Substitutions in a 68-residue minibinder against a VapC family toxin from Cyanophyceae

The target was the type II toxin-antitoxin system VapC family toxin from Cyanophyceae, of which the chain shown may be one domain.

Target sequence: MAKNLSLYLDACCLNRLFDDWSQARIRLEGEAVLEILGRCQLTDWQLVSSFALTAEIRRTPSRDRQEQVLAALEMAAFTIESTPAIIDRAQALVRQGIKNFDALHLACAEHGQISVFLTTDDRLLRRAKTLMLNVLVENPVTWLLQSRSFNGEKP

Starting binder sequence: DFKDDIKAFVKALEKVFEEGGKNLKDFRKALKALKKFIKNQPEDERIELVVEYLKLLRMYKKAKRKKQ

Backbone model:
């Protein structure tokens, strides 16, 4: 059975909504995230949250920013909870040099069989090309351009 | 003044939503218009509008689930 597209946005992606858009790249990424969240509510795309996203966002120093980003995650269709399998996989990714929270995000996305993991972190995007991941990793701008080319062309 | 304009806009969208059993199409159009408006605002106004936009998206999600 085919599933709806599911999207896991990491913390840096979500923060783009509230970052300073004076830099063109940050504006494009923020606009892409805004579009993606709209599509998750207006179409059958599914935003996915996780225990790892909640944990990382709750470390945000600004209470206002923390509340803003957590409010965005309330739109999630479902939340991936911690399991031993997720922790084991994250530890394997850490041993390959992936930062702790990024490893948890990737492990969650793999476990949930997420269609795409979206990040604005260029180092993670580059590392994803050399890792053996069971999830597609893309920048939100790139993902939207590709999805419009394939999904928007189909009647 | 700007704050009053935002509140009036959000109230108008909420009214469309409350009528929206028959008007989900109009609510979707209003959400798209708000998103476009947000993109063109100075940073401080944009952030406040993004927060309100997210609240309205959550209301839409709840309404869609109840009609299912």
């Amino acid at each position: 059975m085919a599933k709806n597209l599911s999207l896991y946005l990491d913390a840096c992606c979500l923060n783009r909504l509230f970052d300073d858009w004076s830099q063109a790249r940050i504006r494009l990424e923020g606009e892409a995230v805004l579009e993606i969240l709209g599509r998750c509510q207006l179409t059958d795309w599914q935003l996915v949250s996780s225990f790892a996203l909640t944990a990382e966002i709750r470390r945000t120093p600004s209470r206002d920013r923390q509340e803003q980003v957590l409010a965005a995650l309330e739109m999630a269709a479902f939340t991936i909870e911690s399991t031993p399998a997720i922790i084991d996989r994250a530890q394997a990714l850490v041993r390959q040099g992936i930062k702790n929270f990024d490893a948890l995000h990737l492990a969650c996305a793999e476990h949930g069989q997420i269609s795409v993991f979206l990040t604005t972190d260029d180092r993670l995007l580059r590392r994803a090309k050399t890792l053996m991941l069971n999830v597609l990793v893309e920048n939100p701008v790139t993902w939207l351009l590709q999805s419009r080319s394939f999904n928007g062309e189909k009647p | 003044d700007f704050k009053d304009d935002i509140k009036a806009f959000v109230k108008a969208l909420e009214k469309v939503f409350e009528e929206g059993g028959k008007n989900l199409k109009d609510f979707r159009k209003a959400l798209k218009a708000l998103k476009k408006f947000i993109k063109n605002q100075p940073e401080d106004e944009r952030i406040e509008l993004v927060v309100e936009y997210l609240k309205l998206l959550r209301m839409y999600k709840k309404a869609k689930r109840k009609k299912q």

No binding was measured: the structures came from computation, and the effect of each sequence change was inferred from how a structure prediction model rated the resulting interface.

The first mutant combined Arg28 to Phe in helix 2 with Arg46 to Met and Lys61 to Leu in helix 3. In the starting design, the first lead, none of these residues had a dependable placement against the target. The interface with the target after these substitutions was plausibly less stable, and the starting design remained the lead. The new side chains had no reliable placement either. Losing three positive charges may have hurt, since the target carries many acidic residues, but no contacts confirm this.

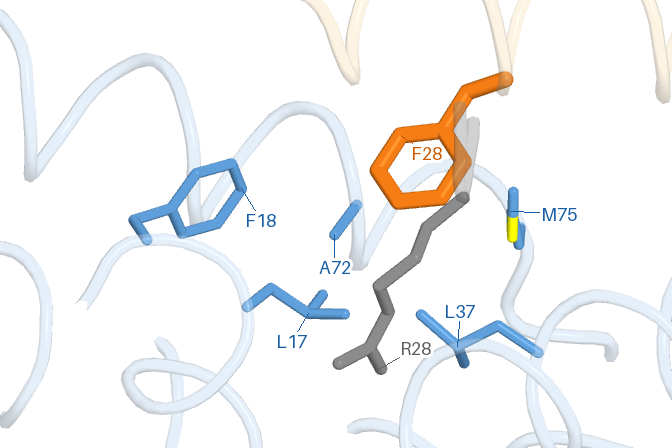
Close-up of Arg28 to Phe, with the old side chain gray, the new one orange and target residues, including Leu17, Phe18 and Met75, blue; the old binder is laid onto the new pose. These views use one predicted model apiece and draw its polar contacts as dashes; the text follows the consensus of the predictions, so the two can differ.

The second mutant carried Arg46 to Phe and Val50 to Ile, both in helix 3 and both at positions without a trustworthy contact in the current lead. The pair was evaluated for its effect on binding to the target, and the predicted call was unfavorable, so it was not carried forward. Phe46 and Ile50 also lacked a dependable pose. Phe removes the charge of Arg, whereas Val to Ile is a mild change, but the contacts cannot apportion the effect.

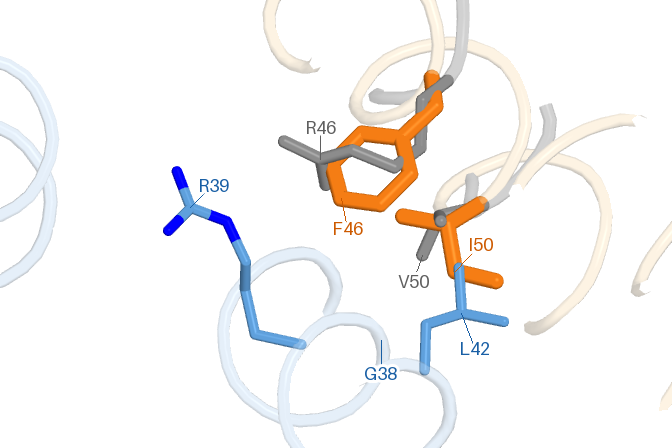
Close-up of Arg46 to Phe and Val50 to Ile near target Gly38, Arg39 and Leu42, with the old binder laid onto the new pose.

The third mutant joined Leu31 to Phe in helix 2 with Arg46 to Ile, Ile47 to Val and Arg58 to His in helix 3. The lead still offered no reliable contacts for the original residues. The interface score for this set against the target was likely worse than that of the current lead, which was kept. No new contact could be assigned with confidence, so the result remains unexplained.

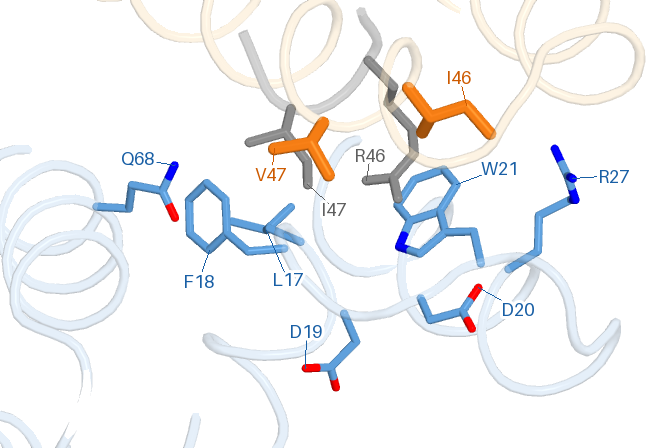
Close-up of Arg46 to Ile and Ile47 to Val, with target residues including Phe18, Asp19, Asp20 and Trp21.

The fourth mutant changed three helix 3 residues: Leu54 to Arg, Leu57 to Ala and Tyr60 to Met. Their earlier contacts were likewise undefined. With these substitutions engineered in, the target was predicted to find the binder a looser partner, and the lead did not change. The new residues had no settled position. A charge at 54 and a smaller side chain at 57 would both reduce greasy surface, a possible but untested cause.

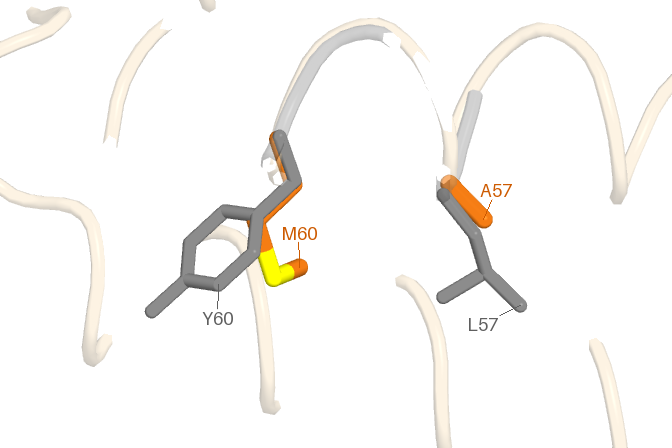
Close-up of Leu57 to Ala and Tyr60 to Met, with the old binder laid onto the new pose and no target residue close enough to be drawn.

The fifth mutant returned to two of those positions in the current lead, with Leu54 to Gly and Leu57 to Arg. Neither leucine had a dependable target contact beforehand. The interface after the two substitutions was plausibly less stable, and they were dropped. Gly54 and Arg57 could not be placed reliably. As before, hydrophobic side chains had been removed from helix 3, which may have mattered.

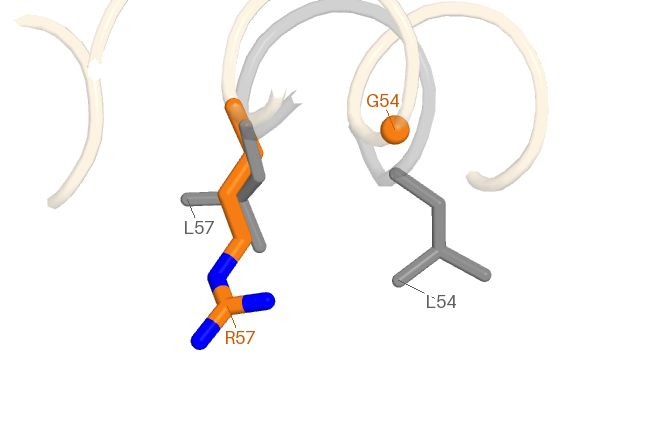
Close-up of Leu57 to Arg and Leu54 to Gly, with the old binder laid onto the new pose and no target residue close enough to be drawn.

The sixth mutant contained Lys32 to Arg in helix 2, plus Arg46 to Trp, Arg58 to Met and Lys64 to His in helix 3. The original residues again had no trusted contacts. Evaluated together for their effect on binding to the target, the substitutions drew an unfavorable predicted call, leaving the lead in place. The model gave no reliable contacts afterward, so the loss cannot be traced to one position.

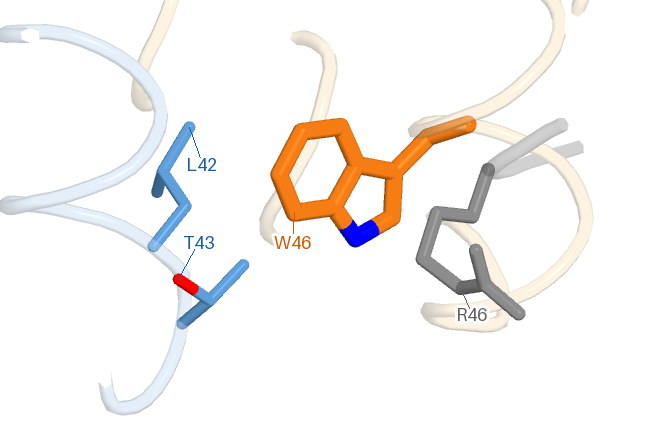
Close-up of Arg46 to Trp near target Leu42 and Thr43, with the old binder laid onto the new pose.

The seventh mutant paired Lys35 to His in helix 2 with Leu54 to Ile in helix 3, neither original residue having a defined contact. The interface score for the pair against the target was likely better than that of the current lead, and the mutant replaced it. His35 now lay against target Leu34 and Glu35, and Ile54 against target Ala72 and Met75. Ile54 kept a hydrophobic side chain facing hydrophobic neighbors, a plausible contribution, though the two changes were not separated.

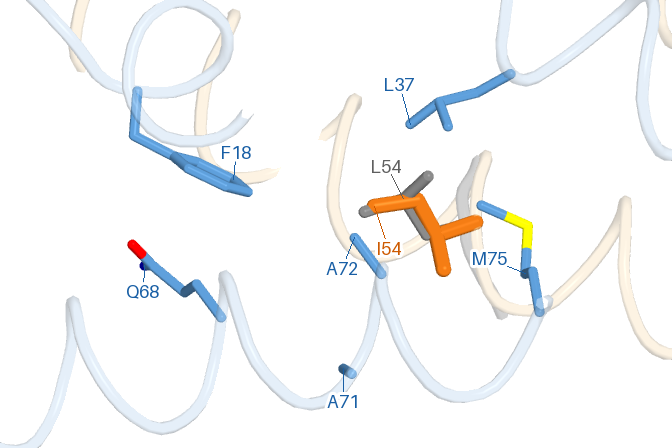
Close-up of Leu54 to Ile, with target residues including Phe18, Ala71, Ala72 and Met75.

The eighth mutant changed His35 to Phe and Ile47 to Phe. In the new lead, His35 touched target Leu34 and Glu35, while Ile47, in helix 3, rested on target Phe18. With both substitutions engineered in, the target was predicted to find the binder a much looser partner, and neither was kept. The confident placement disappeared. The larger Phe47 may have fitted poorly where Ile47 had been, but Phe35 could equally be responsible.

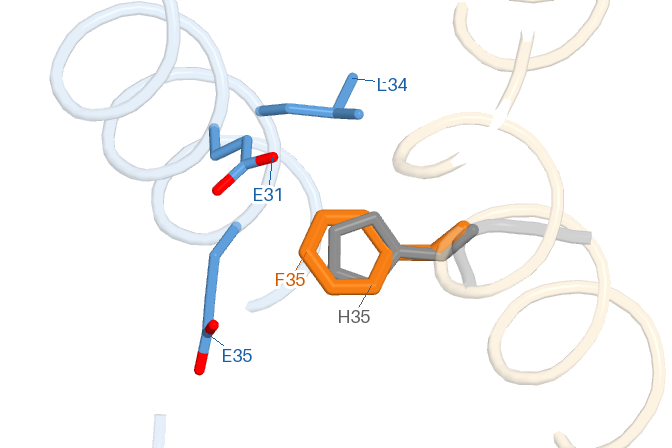
Close-up of His35 to Phe with target Glu31, Leu34 and Glu35.

The ninth mutant combined Lys39 to Ser and Asn40 to Arg in helix 2, Glu43 to Gly in the following loop, and Lys61 to Leu in helix 3. The backbone of Lys39 hydrogen-bonded to target Arg27, and its side chain lay along target Glu31. Asn40 only grazed Arg27, Glu43 sat against target Asp20 despite their like charges, and Lys61 brushed target Gln41. The interface after these substitutions was plausibly less stable, so the lead stood. No reliable contacts remained. Arg40 would have brought positive charge toward Arg27, one possible cause among four changes.

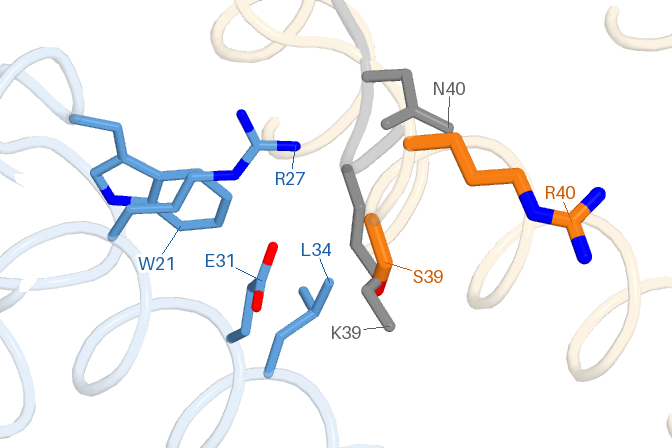
Close-up of Lys39 to Ser and Asn40 to Arg with target Trp21, Arg27, Glu31 and Leu34.

The tenth mutant introduced Arg28 to Tyr and Leu31 to Phe in helix 2, and Ile47 to Leu and Tyr53 to Met in helix 3. The Arg28 side chain hydrogen-bonded to the backbone of target Leu42 and packed against that residue, which Leu31 just reached. Ile47 met target Phe18, and Tyr53 met target Leu34. Evaluated for its effect on binding to the target, the set was predicted to be strongly unfavorable and was discarded. The defined pose was lost; Tyr28 may not have replaced the longer, charged Arg28.

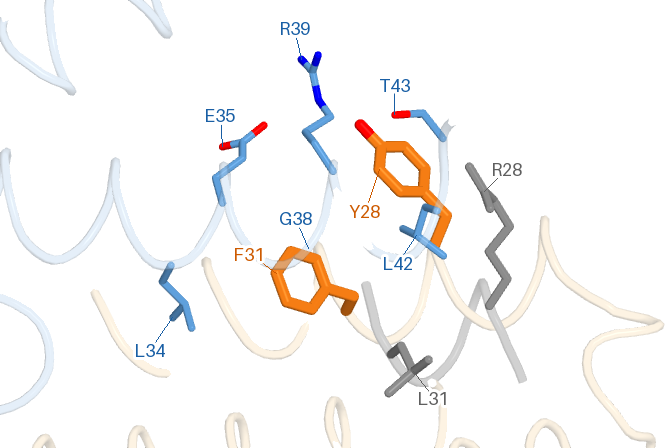
Close-up of Arg28 to Tyr and Leu31 to Phe, with target residues including Leu34, Glu35 and Leu42.

The eleventh mutant carried Arg46 to Gln and Lys61 to Arg in helix 3. The Arg46 side chain hydrogen-bonded to the backbone of target Leu17 and Asp19 and covered target Trp21; Lys61 made only slight contact with target Gln41. The interface score for the pair against the target was likely far worse than that of the current lead, which was retained. Neither new residue had a dependable contact. Gln is shorter than Arg and uncharged, so it may not have served at 46.

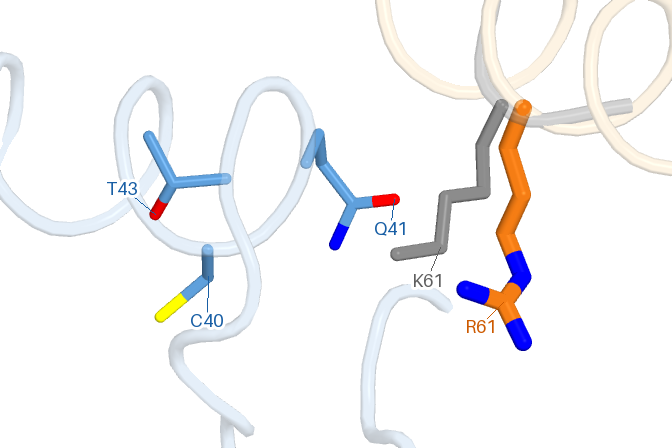
Close-up of Lys61 to Arg near target Cys40, Gln41 and Thr43, with the variant laid onto the earlier design's pose.

The twelfth mutant changed Leu31 to Ile, Phe37 to Tyr and Lys39 to Leu in helix 2, and Lys61 to Phe in helix 3. Leu31 and Lys61 lightly touched target Leu42 and Gln41, respectively, and Phe37 had no steady target contact. Lys39 made its backbone hydrogen bond to target Arg27 and packed on target Glu31. With all four engineered in, the target was predicted to find the binder a much looser partner, and the lead was unchanged. The contacts became undefined, and nothing identifies the damaging change.

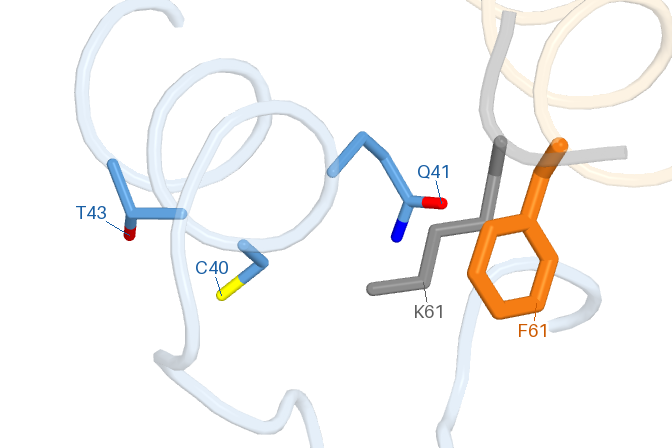
Close-up of Lys61 to Phe near target Cys40, Gln41 and Thr43, with the variant laid onto the earlier design's pose.

The thirteenth mutant combined Arg46 to Ser with Arg58 to Lys. Arg46 held the backbone of target Leu17 and Asp19 and lay on Trp21. Arg58, also in helix 3, hydrogen-bonded through its side chain to the backbone of target Ala71, packed on target Glu74 and Met75, and formed a salt bridge with Glu74. The interface after the two substitutions was plausibly far less stable, and they were rejected. No confident contacts survived. Ser46 is too small to span what Arg46 had reached, a likely factor, although Lys58 was changed alongside it.

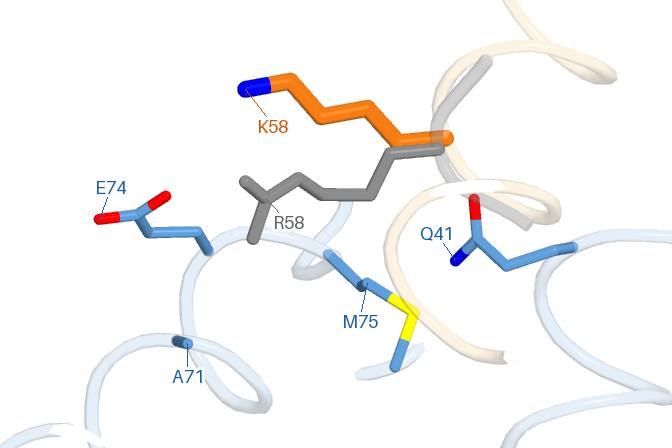
Close-up of Arg58 to Lys with target Gln41, Ala71, Glu74 and Met75, the variant laid onto the earlier design's pose.

The fourteenth mutant paired Lys39 to Leu with Glu43 to Asp. Lys39 packed on target Glu31 and used its backbone to bond with Arg27, while Glu43 lay beside the like-charged Asp20. Evaluated for its effect on binding to the target, the pair received a favorable predicted call and became the current lead. Leu39 kept the backbone bond and the Glu31 contact and added target Trp21. The Asp43 side chain hydrogen-bonded to the backbone of Trp21 and packed on it, though still near Asp20. Greasy contact between Leu39 and Trp21 may have helped.

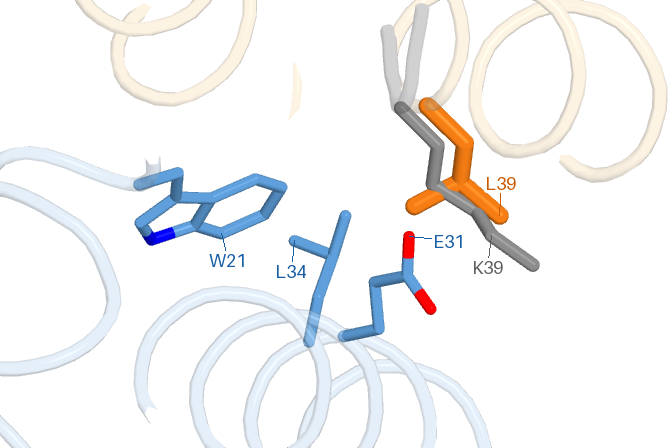
Close-up of Lys39 to Leu with target Trp21, Glu31 and Leu34.

The fifteenth mutant changed Lys32 to Leu in helix 2 and Ile54 to Val in helix 3. Lys32 packed on target Leu42, and Ile54 on target Ala72 and Met75. The interface score for the pair against the target was likely worse than that of the current lead, which was kept. Leu32 still covered Leu42, but Val54 made only faint contact with target Ala71, Ala72 and Met75. The smaller valine probably filled that space less well.

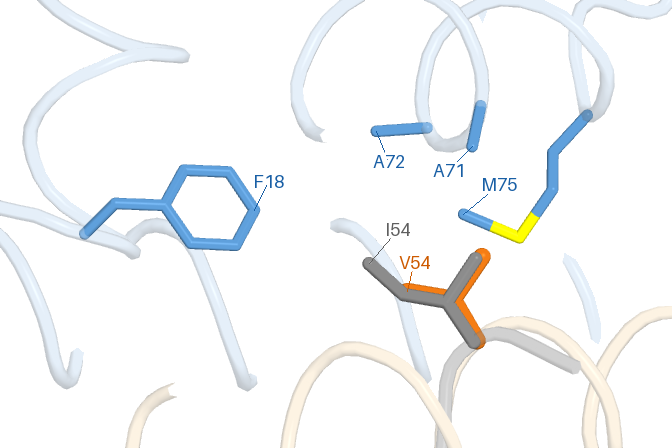
Close-up of Ile54 to Val with target Phe18, Ala71, Ala72 and Met75.

The sixteenth mutant joined Leu31 to Ile in helix 2, Pro42 to Gly in the loop and Glu52 to Gln in helix 3. Leu31 slightly touched target Leu42; the other two had no steady target contact. With these engineered in, the target was predicted to find the binder a tighter partner, and the mutant became the lead. Ile31 now packed on Leu42, while Gly42 and Gln52 stayed clear of the target. Elsewhere, binder Ile38 gained target Leu34, Leu57 exchanged target Leu42 for Leu37, and the Lys61 side chain bonded to the Glu74 backbone; Leu39 lost Trp21 and Ile54 lost Met75. The fuller hydrophobic contact at 31 may have contributed.

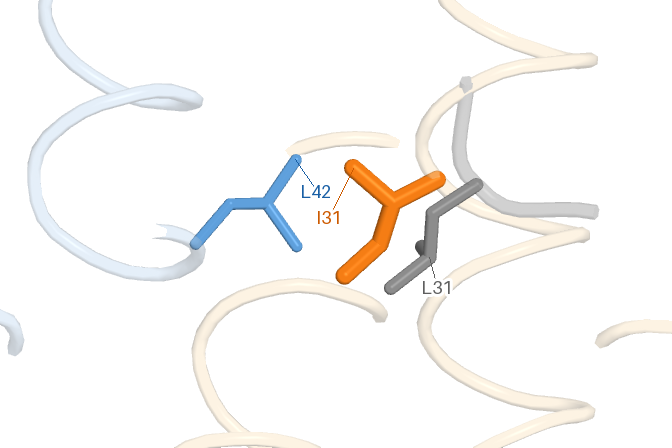
Close-up of Leu31 to Ile with target Leu42.

The seventeenth mutant carried Lys3 to Ala and Asp4 to Ala in helix 1, and Met59 to Ile and Lys61 to His in helix 3. Only Lys61 touched the target: its side chain hydrogen-bonded to the backbone of Glu74 and Ala76 and packed on Met75. The interface after these substitutions was plausibly more stable, and all four were carried forward. His61 hydrogen-bonded to target Gln41 and packed on Gln41 and Met75. Its polar, aromatic ring suits both neighbors, but the changes away from the interface may also have contributed.

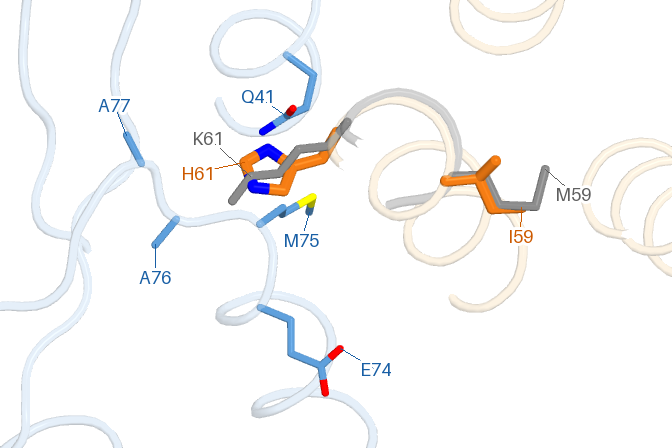
Close-up of Lys61 to His and Met59 to Ile, with target residues including Gln41, Glu74 and Met75.

The eighteenth mutant changed Ile47 to Pro and His61 to Phe. Ile47 packed on target Phe18, and His61 bonded to Gln41 while resting on Gln41 and Met75. Evaluated for its effect on binding to the target, the pair received an unfavorable predicted call, and the lead was retained. Pro47 had no steady contact; Phe61 packed on Gln41, Met75 and Ala76 without the hydrogen bond. Binder Val51 also lost target Gln68, and Ile54 lost Ala71. Proline fits poorly within a helix, which may explain part of the loss.

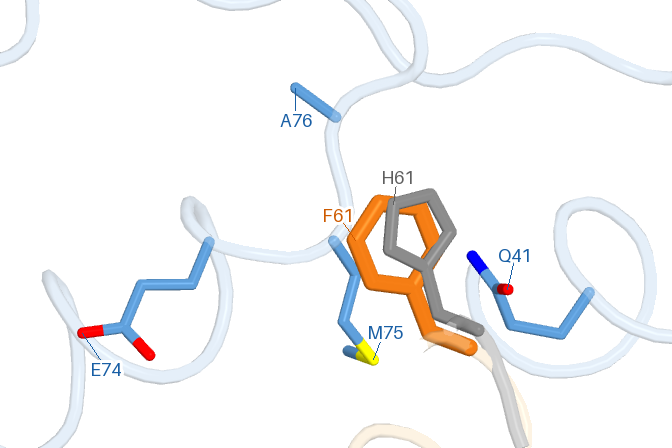
Close-up of His61 to Phe with target Gln41, Glu74, Met75 and Ala76.

The seventeenth mutant was therefore the overall best, with a confidently modelled interface predicted to be far better than that of the starting design.

Final binder sequence: DFAADIKAFVKALEKVFEEGGKNLKDFRKAIKALHKFILNQGDDERIELVVQYIKLLRIYHKAKRKKQ

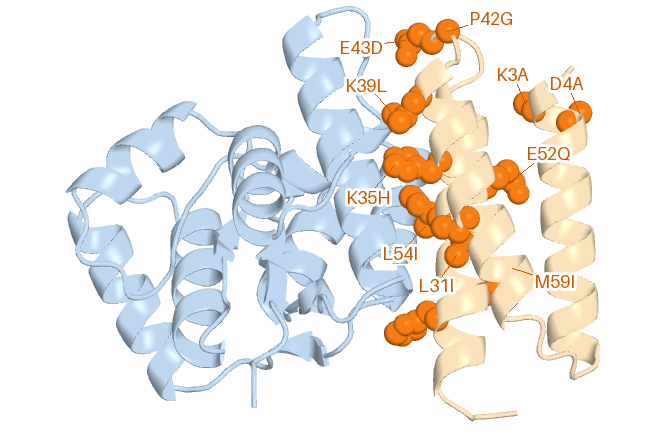
The whole final complex, with the target pale blue, the binder pale orange and the side chains that differ from the start shown as orange spheres.

The predictions favored a binder that presents helices 2 and 3 to the target, with hydrophobic side chains at the center and polar or charged ones around them. In helix 3, Ile47, Val50, Ile54 and Leu57 covered a greasy surface that included target Phe18, Leu37, Ala72 and Met75. Position 54 favored a full-sized hydrophobic residue: mutants with Arg, Gly or Val there all fared worse, though always alongside other changes. At 57, Ala and Arg likewise appeared only in weaker mutants, as did Val, Leu, Phe and Pro at 47.

Long, positively charged side chains were favored at Arg28, Arg46 and Arg58, where they reached target backbone or, at 58, also Glu74. Every mutant that replaced one of them was predicted to be worse, but none tested the replacement alone. Even Lys58, which keeps the charge, came in a much weaker mutant. His61 was favored for pairing with Gln41 while packing on Met75, and His35 suited the mixed surface of Leu34 and Glu35.

Some preferences depended on context. Ile31 and Leu39 appeared together in a much weaker mutant, yet each later entered a better one with different partners. Asp43 accompanied an improvement despite lying near target Asp20, so that like-charge contact remains a doubtful feature. Overall, the predictions advise against shrinking or charging the hydrophobic center, removing the three arginines, or placing proline within helix 3. Because every mutant combined substitutions, these remain preferences to test one position at a time.